Researcher: Which surface does this minibinder cover on its target, ribosomal RNA large subunit methyltransferase H from Lactobacillus delbrueckii subsp. bulgaricus?

The target sequence is: MNIKIVCVGKLKEKYFKDGIAEYQKRLSRFAKVEIVQVPDEKAPESLSPAQMEEVKKREGERILSKIKDKEYVYVLAIKGKERASEEFAKELKNLGTYGHSDITFVIGGSLGTSDAVNKRANDLFSFGKLTMPHQLMRLVLIEQIYRAFMINSGSPYHK

The 73-residue starting binder is: MKKTKKEKAKELLEFFTQMFKNNPEEFREQQKDMSITVYEHLLKEGNYEDAQFFSEVSQKAEKIFDELEKEKN

Modeller: The site is a patch of helices and neighbouring loops. It includes the target's hydrophobic Tyr15, Met132, Leu136 and Leu139, along with its charged Lys14, Asp18, Glu22 and Arg147. Every structure and effect here is computed, and none has experimental confirmation.

Researcher: With the starting binder as the reference, is aspartate 33 to phenylalanine favourable for binding?

Modeller: No, it is predicted to be unfavourable. Neither the reference nor this helix 2 mutant can be placed reliably on the target, so contacts cannot explain why.

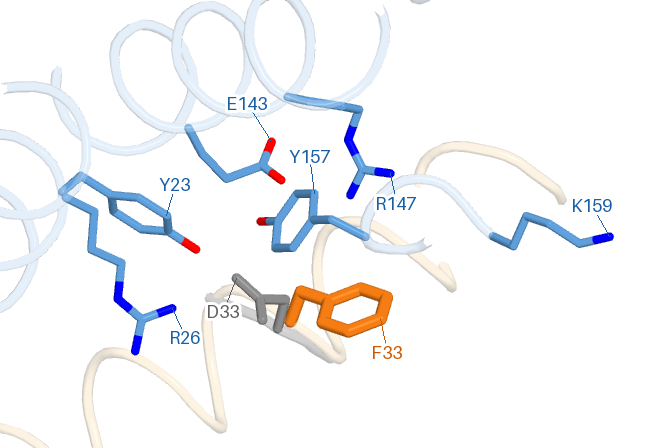
Aspartate 33 to phenylalanine, with the old side chain gray, the new one orange, and target residues including Glu143, Arg147 and Tyr157 blue. In every panel, a dashed line is a polar contact in that particular model; the text goes by what most predictions agree on, which may be fewer bonds.

Researcher: How does phenylalanine 54 to tryptophan affect the favourability of binding?

Modeller: It goes up in the prediction, and this mutant becomes the reference. The binder now takes a credible position, with Trp54 in helix 3 against the target's Tyr15 and Leu139. The larger ring probably fills that hydrophobic patch better.

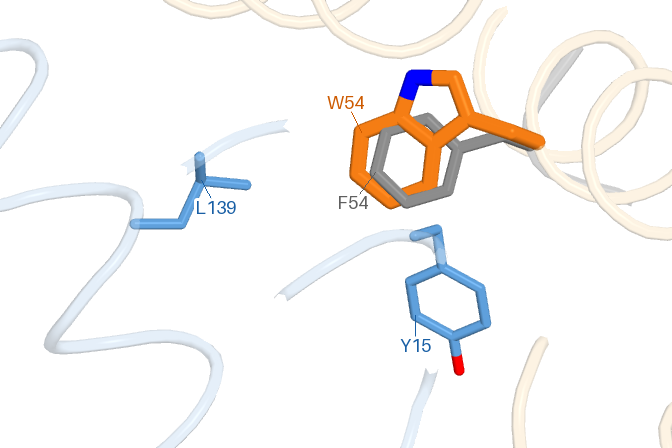
Phenylalanine 54 to tryptophan, with target Tyr15 and Leu139.

Researcher: Would you keep or drop phenylalanine 15 to tyrosine?

Modeller: Either way, predicted binding hardly shifts, so the reference stays. Both rings reach from helix 1 to the target's Met132, Pro133 and Leu136. Contacts with target Ser85 and Gln144 disappear elsewhere, at no evident cost.

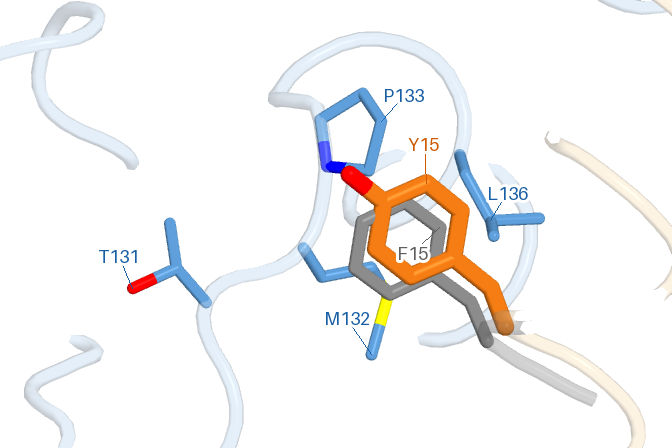
Phenylalanine 15 to tyrosine, with target Met132, Pro133 and Leu136.

Researcher: Is tryptophan 54 to tyrosine worth pursuing?

Modeller: No, it is predicted to bind worse. The arrangement against target Tyr15 and Leu139 becomes uncertain. Since phenylalanine also falls short, the patch seems to need tryptophan's broad double ring.

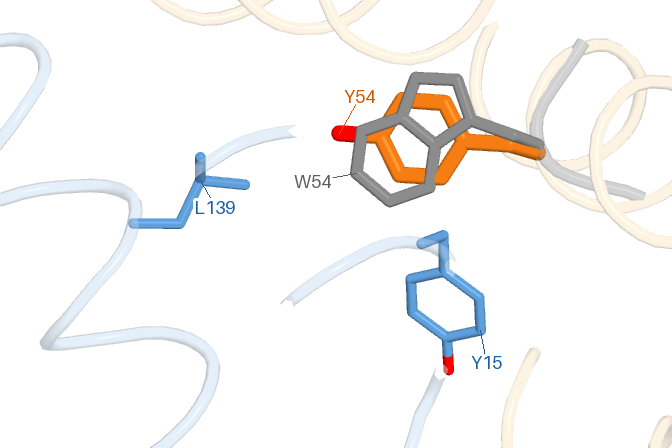
Tryptophan 54 to tyrosine, with target Tyr15 and Leu139.

Researcher: What happens if we go with phenylalanine 53 to aspartate?

Modeller: Modelled binding gets weaker. Phe53 in helix 3 rests against target Tyr15, whereas the mutant has no dependable placement. A small, charged carboxylate is probably a poor substitute beside that aromatic ring.

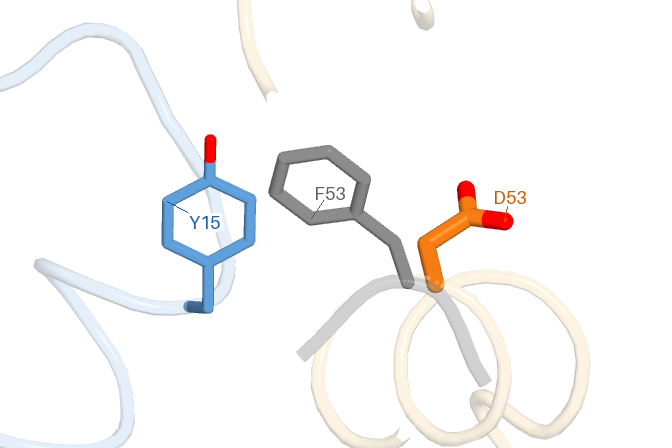
Phenylalanine 53 to aspartate, with target Tyr15.

Researcher: Is glutamine 18 to phenylalanine likely to make the binder stickier?

Modeller: No, it is expected to be less sticky. Gln18 in helix 1 touches target Leu130 and hydrogen-bonds to its backbone. Phenylalanine cannot supply that bond, which may be why the binder's position becomes unclear.

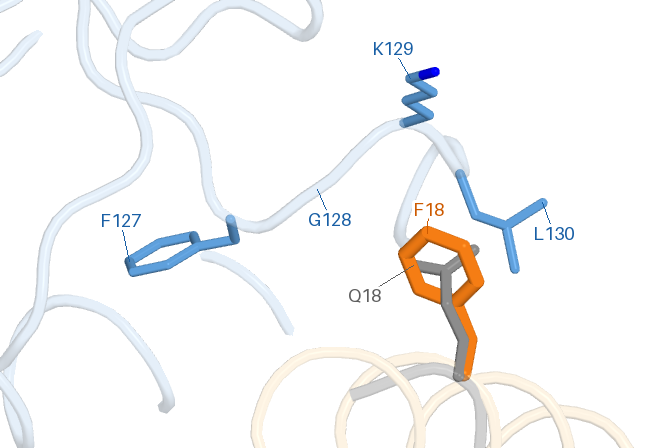
Glutamine 18 to phenylalanine, with target Phe127, Gly128, Lys129 and Leu130.

Researcher: Is it favourable to combine glutamate 26 to asparagine with asparagine 47 to aspartate?

Modeller: The prediction is neutral, and neither is kept. In helix 2, Asn26 loses glutamate's hydrogen bonds to target Ser85. In the loop, Asn47 only grazes target Lys14 and Asp18, while Asp47 forms a salt bridge with the lysine but sits near the like-charged aspartate. Gains and losses may cancel.

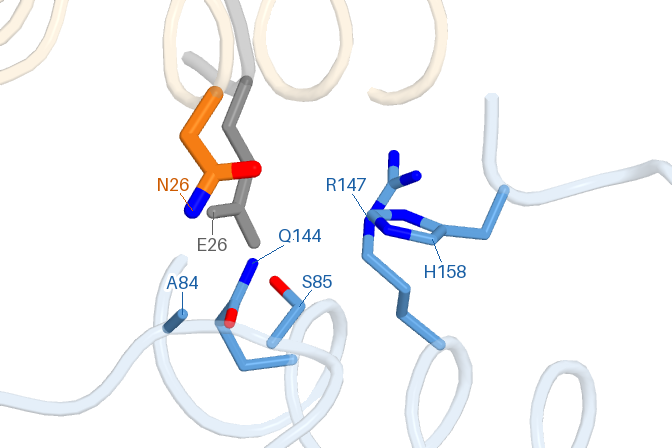
Glutamate 26 to asparagine, with target Ala84, Ser85 and His158.

Researcher: How does asparagine 47 to histidine affect the favourability of binding?

Modeller: It goes up greatly in the prediction, making this the reference. Where asparagine hardly reaches, His47 lies against target Lys14 and hydrogen-bonds to target Asp18. The ring plausibly suits this spot by offering both packing surface and a polar partner without negative charge. Binder Val38 and Asp50 also gain packing, against target Gly19 and Lys14 respectively.

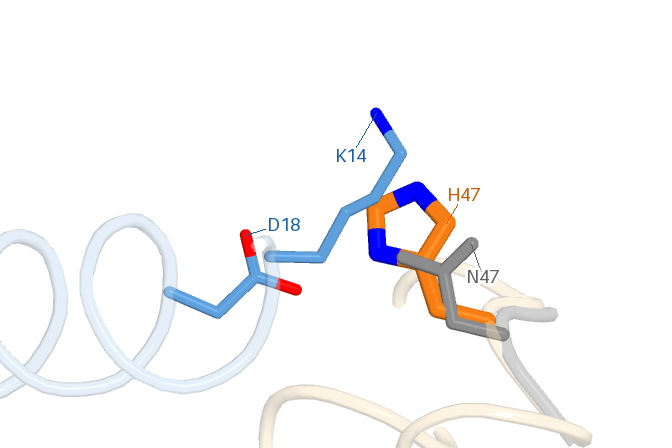
Asparagine 47 to histidine, with target Lys14 and Asp18.

Researcher: Would you keep or drop aspartate 33 to glutamate?

Modeller: Either way, computed binding is about the same, so Asp33 stays. Both touch target Tyr157. Glutamate gives up a salt bridge with target Arg147 but also escapes the like charge of target Glu143, perhaps an even trade.

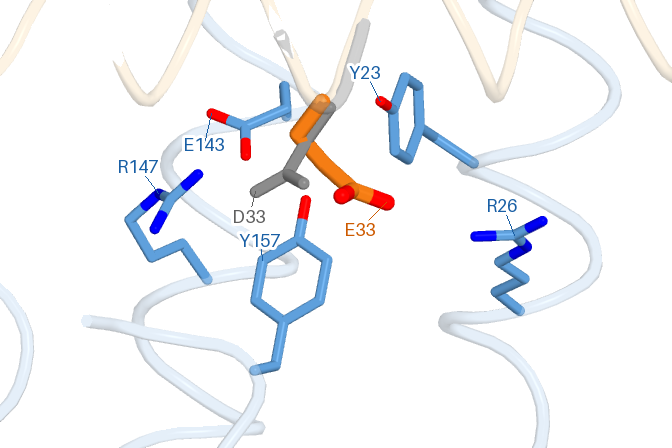
Aspartate 33 to glutamate, with target Glu143, Arg147 and Tyr157.

Researcher: Is leucine 42 to tyrosine worth pursuing?

Modeller: No, it is modelled to bind worse. Leu42 in helix 2 fits against target Lys14, Tyr15 and Asp18. Tyrosine adds hydrogen bonds to that aspartate and the Tyr15 backbone, but loses the lysine, and binder Val38 loses its packing on target Tyr15, Gly19 and Leu139. The extra bulk may spoil a fit worth more than the new bonds.

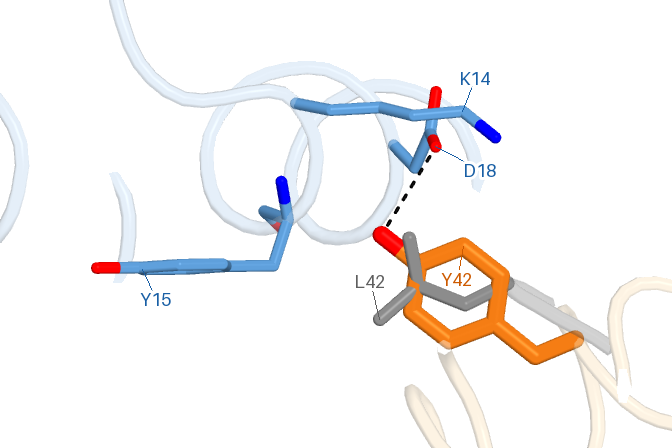
Leucine 42 to tyrosine, with target Lys14, Tyr15 and Asp18.

Researcher: What happens with glutamate 29 to tryptophan plus glutamine 30 to tryptophan?

Modeller: Predicted binding gets much weaker. In the reference's helix 2, Glu29 forms a salt bridge with target Arg147, and Gln30 hydrogen-bonds to target Glu143, Gln144 and the Val140 backbone. The mutant cannot be placed with confidence. Bulky rings probably disrupt this polar network, though the blame cannot be divided between them.

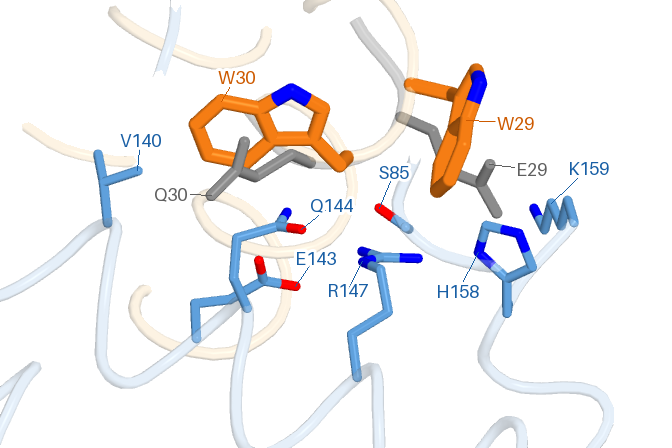
Glutamate 29 to tryptophan and glutamine 30 to tryptophan, with target Val140, Glu143, Gln144 and Arg147.

Researcher: Is methionine 19 to leucine with glutamate 45 to lysine likely to make the binder stickier?

Modeller: Yes, it is predicted to be stickier, and both enter the reference. In helix 1, Leu19 keeps methionine's contact with target Met132 and trades target Val140 for Leu130. In helix 2, either residue 45 only brushes target Asp18, though lysine's charge should suit it better. Either mutation could be responsible.

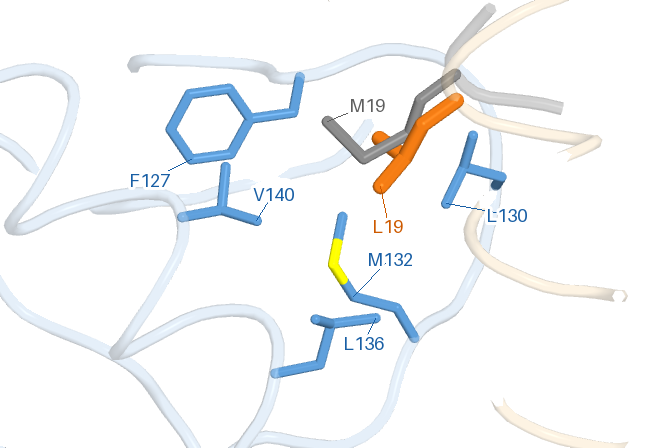
Methionine 19 to leucine, with target Leu130, Met132 and Val140.

Researcher: Is lysine 44 to arginine a favourable change?

Modeller: It is neutral in the prediction, so Lys44 stays. This helix 2 lysine sits near the like-charged target Lys25, while arginine forms a salt bridge with target Glu22. Surface salt bridges compete with water, which may explain the lack of benefit.

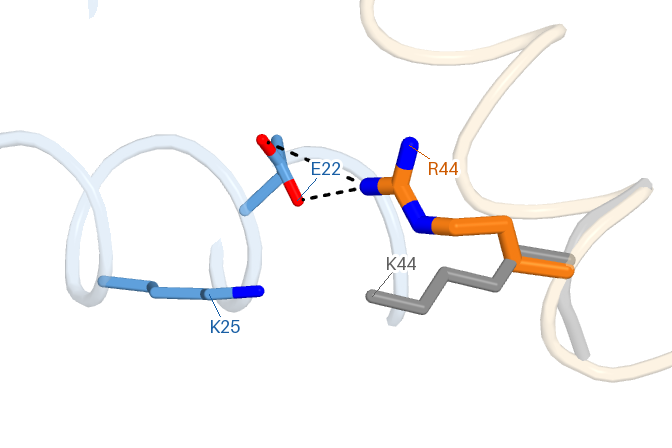
Lysine 44 to arginine, with target Glu22 and Lys25.

Researcher: How do asparagine 22 to alanine and valine 38 to leucine together affect the favourability of binding?

Modeller: It goes down sharply in the prediction. Ala22 in helix 1 loses asparagine's hydrogen bonds to target Glu82 and the Phe127 backbone. Leu38 in helix 2 keeps valine's contacts with target Gly19 and Leu139 but loses Tyr15. Lost bonds, a poorer fit or both could be the cause.

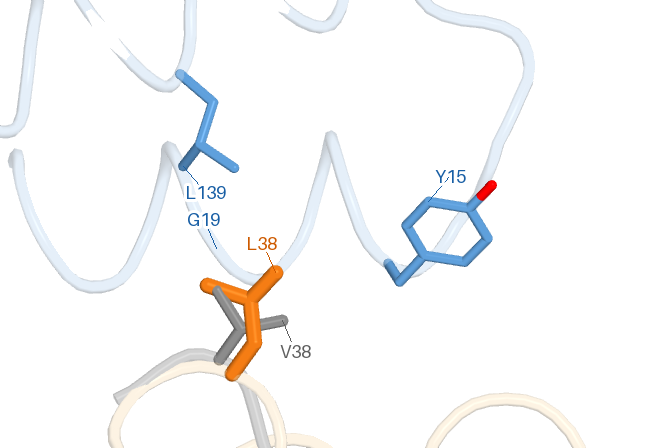
Valine 38 to leucine, with target Tyr15, Gly19 and Leu139.

Researcher: Would you keep or drop histidine 41 to alanine?

Modeller: Keep it; predicted binding improves, and it becomes the reference. Ala41 in helix 2 still touches target Asp18 and Glu22, despite losing histidine's hydrogen bond to the latter. Binder Lys45 now settles against that aspartate, so the smaller side chain may allow a closer fit.

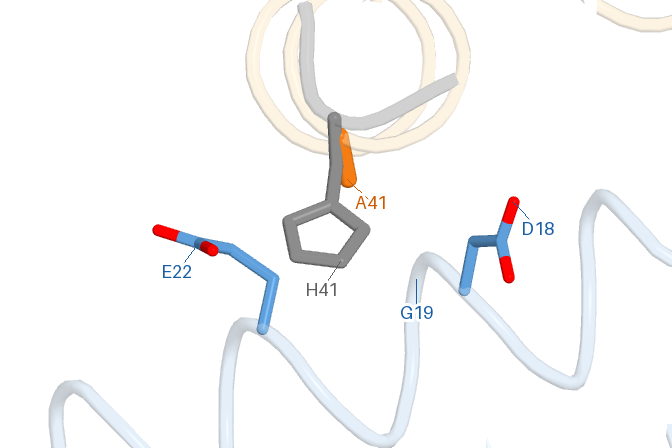
Histidine 41 to alanine, with target Asp18, Gly19 and Glu22.

Researcher: Is phenylalanine 15 to tyrosine worth pursuing alongside glutamate 62 to phenylalanine?

Modeller: Not for binding, which is predicted to be about the same. The tyrosine again preserves contacts with target Met132, Pro133 and Leu136, and neither side chain at position 62 in helix 3 consistently reaches the target.

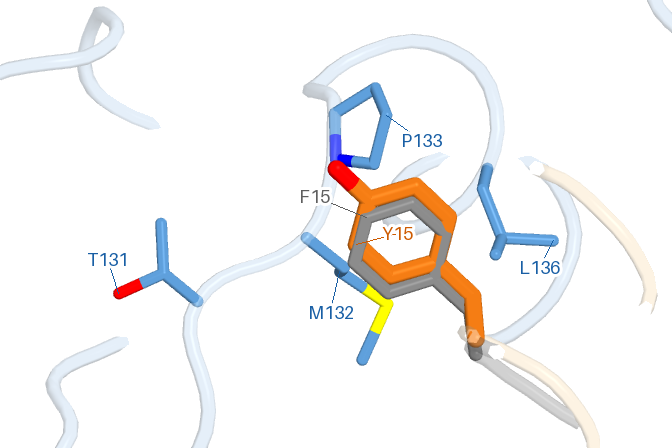
Phenylalanine 15 to tyrosine, with target Thr131, Met132, Pro133 and Leu136.

Researcher: What happens with alanine 41 to histidine plus lysine 45 to glutamate?

Modeller: Computed binding gets much weaker. His41 regains its hydrogen bond to target Glu22, but Glu45 scarcely reaches target Asp18, and binder Leu19 loses target Leu130. The drop seems larger than undoing the alanine alone would give, suggesting that lysine's positive charge helps beside the aspartate.

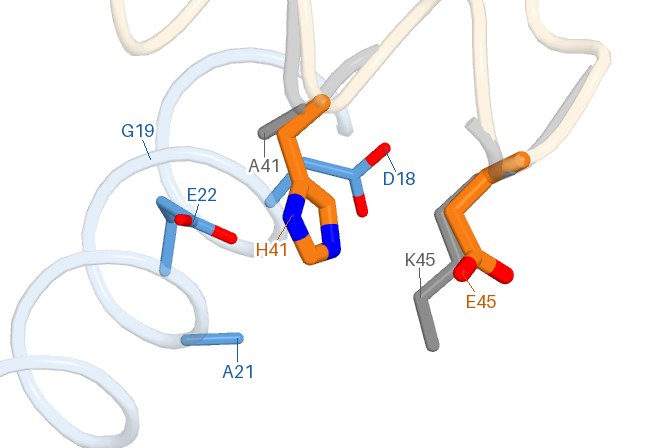
Alanine 41 to histidine and lysine 45 to glutamate, with target Asp18 and Glu22.

Researcher: Is aspartate 33 to serine with threonine 37 to isoleucine likely to make the binder stickier?

Modeller: No, expected binding is unchanged, and neither is kept. Ser33 replaces the salt bridge to target Arg147 with a hydrogen bond. Further along helix 2, Ile37 loses threonine's hydrogen bond to target Arg26 but adds packing against that arginine and target Tyr157. These exchanges may balance.

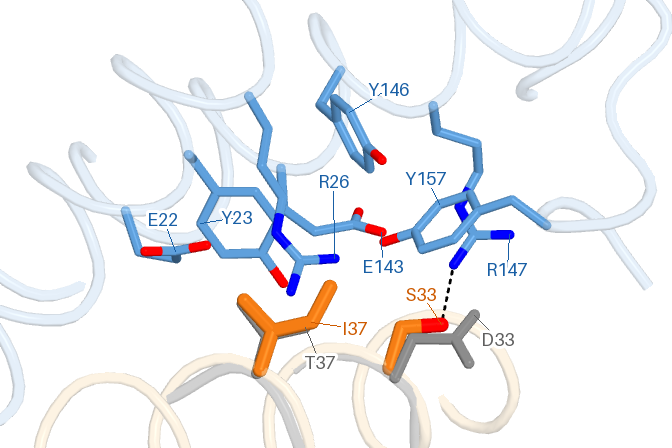
Aspartate 33 to serine and threonine 37 to isoleucine, with target Tyr23, Arg26, Arg147 and Tyr157.

Researcher: Is phenylalanine 16 to methionine favourable?

Modeller: It is predicted to be neither favourable nor harmful, so the reference stays. Phe16 in helix 1 touches target Leu136, while methionine makes no lasting contact, suggesting that this interaction contributes little.

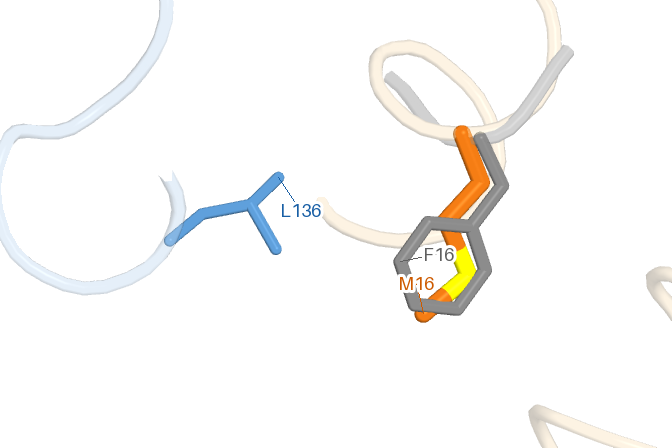
Phenylalanine 16 to methionine, with target Leu136.

Researcher: Which design is best overall?

Modeller: The one combining methionine 19 to leucine, histidine 41 to alanine, glutamate 45 to lysine, asparagine 47 to histidine and phenylalanine 54 to tryptophan. It is predicted to bind far better than the start, with a confidently modelled interface.

Its sequence is: MKKTKKEKAKELLEFFTQLFKNNPEEFREQQKDMSITVYEALLKKGHYEDAQFWSEVSQKAEKIFDELEKEKN

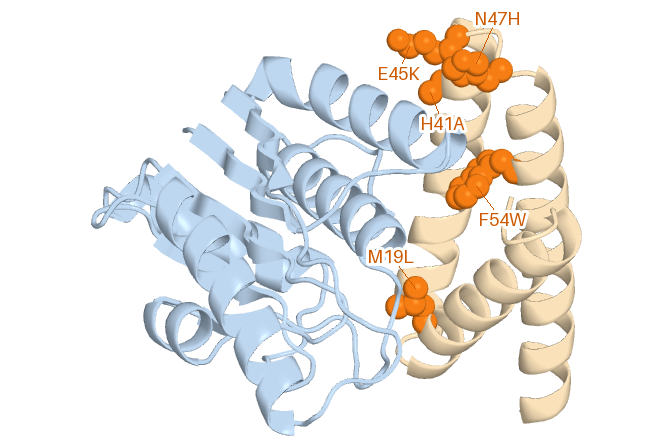
The whole final complex, with the target pale blue, the binder pale orange and side chains that differ from the start as orange spheres.

Researcher: What does this target want from a binder?

Modeller: The predictions favour a close hydrophobic fit around target Tyr15 and Leu139, built from binder Trp54, Phe53, Val38 and Leu42. Along the target's Lys14, Asp18 and Glu22, they favour histidine at binder position 47, a small side chain at 41 and probably a positive one at 45. Binder Phe15 and Leu19 cover the patch around target Met132, while binder Asn22, Glu29 and Gln30 make polar contacts that look worth preserving, although each is changed only in a double mutant. Binder positions 15, 16 and 44 tolerate similar side chains.

The predictions disfavour a smaller ring at binder position 54, aspartate at 53, and aromatic replacements at 18, 33, 42, or 29 and 30 together. They also argue against gaining a hydrogen bond at the expense of neighbouring packing.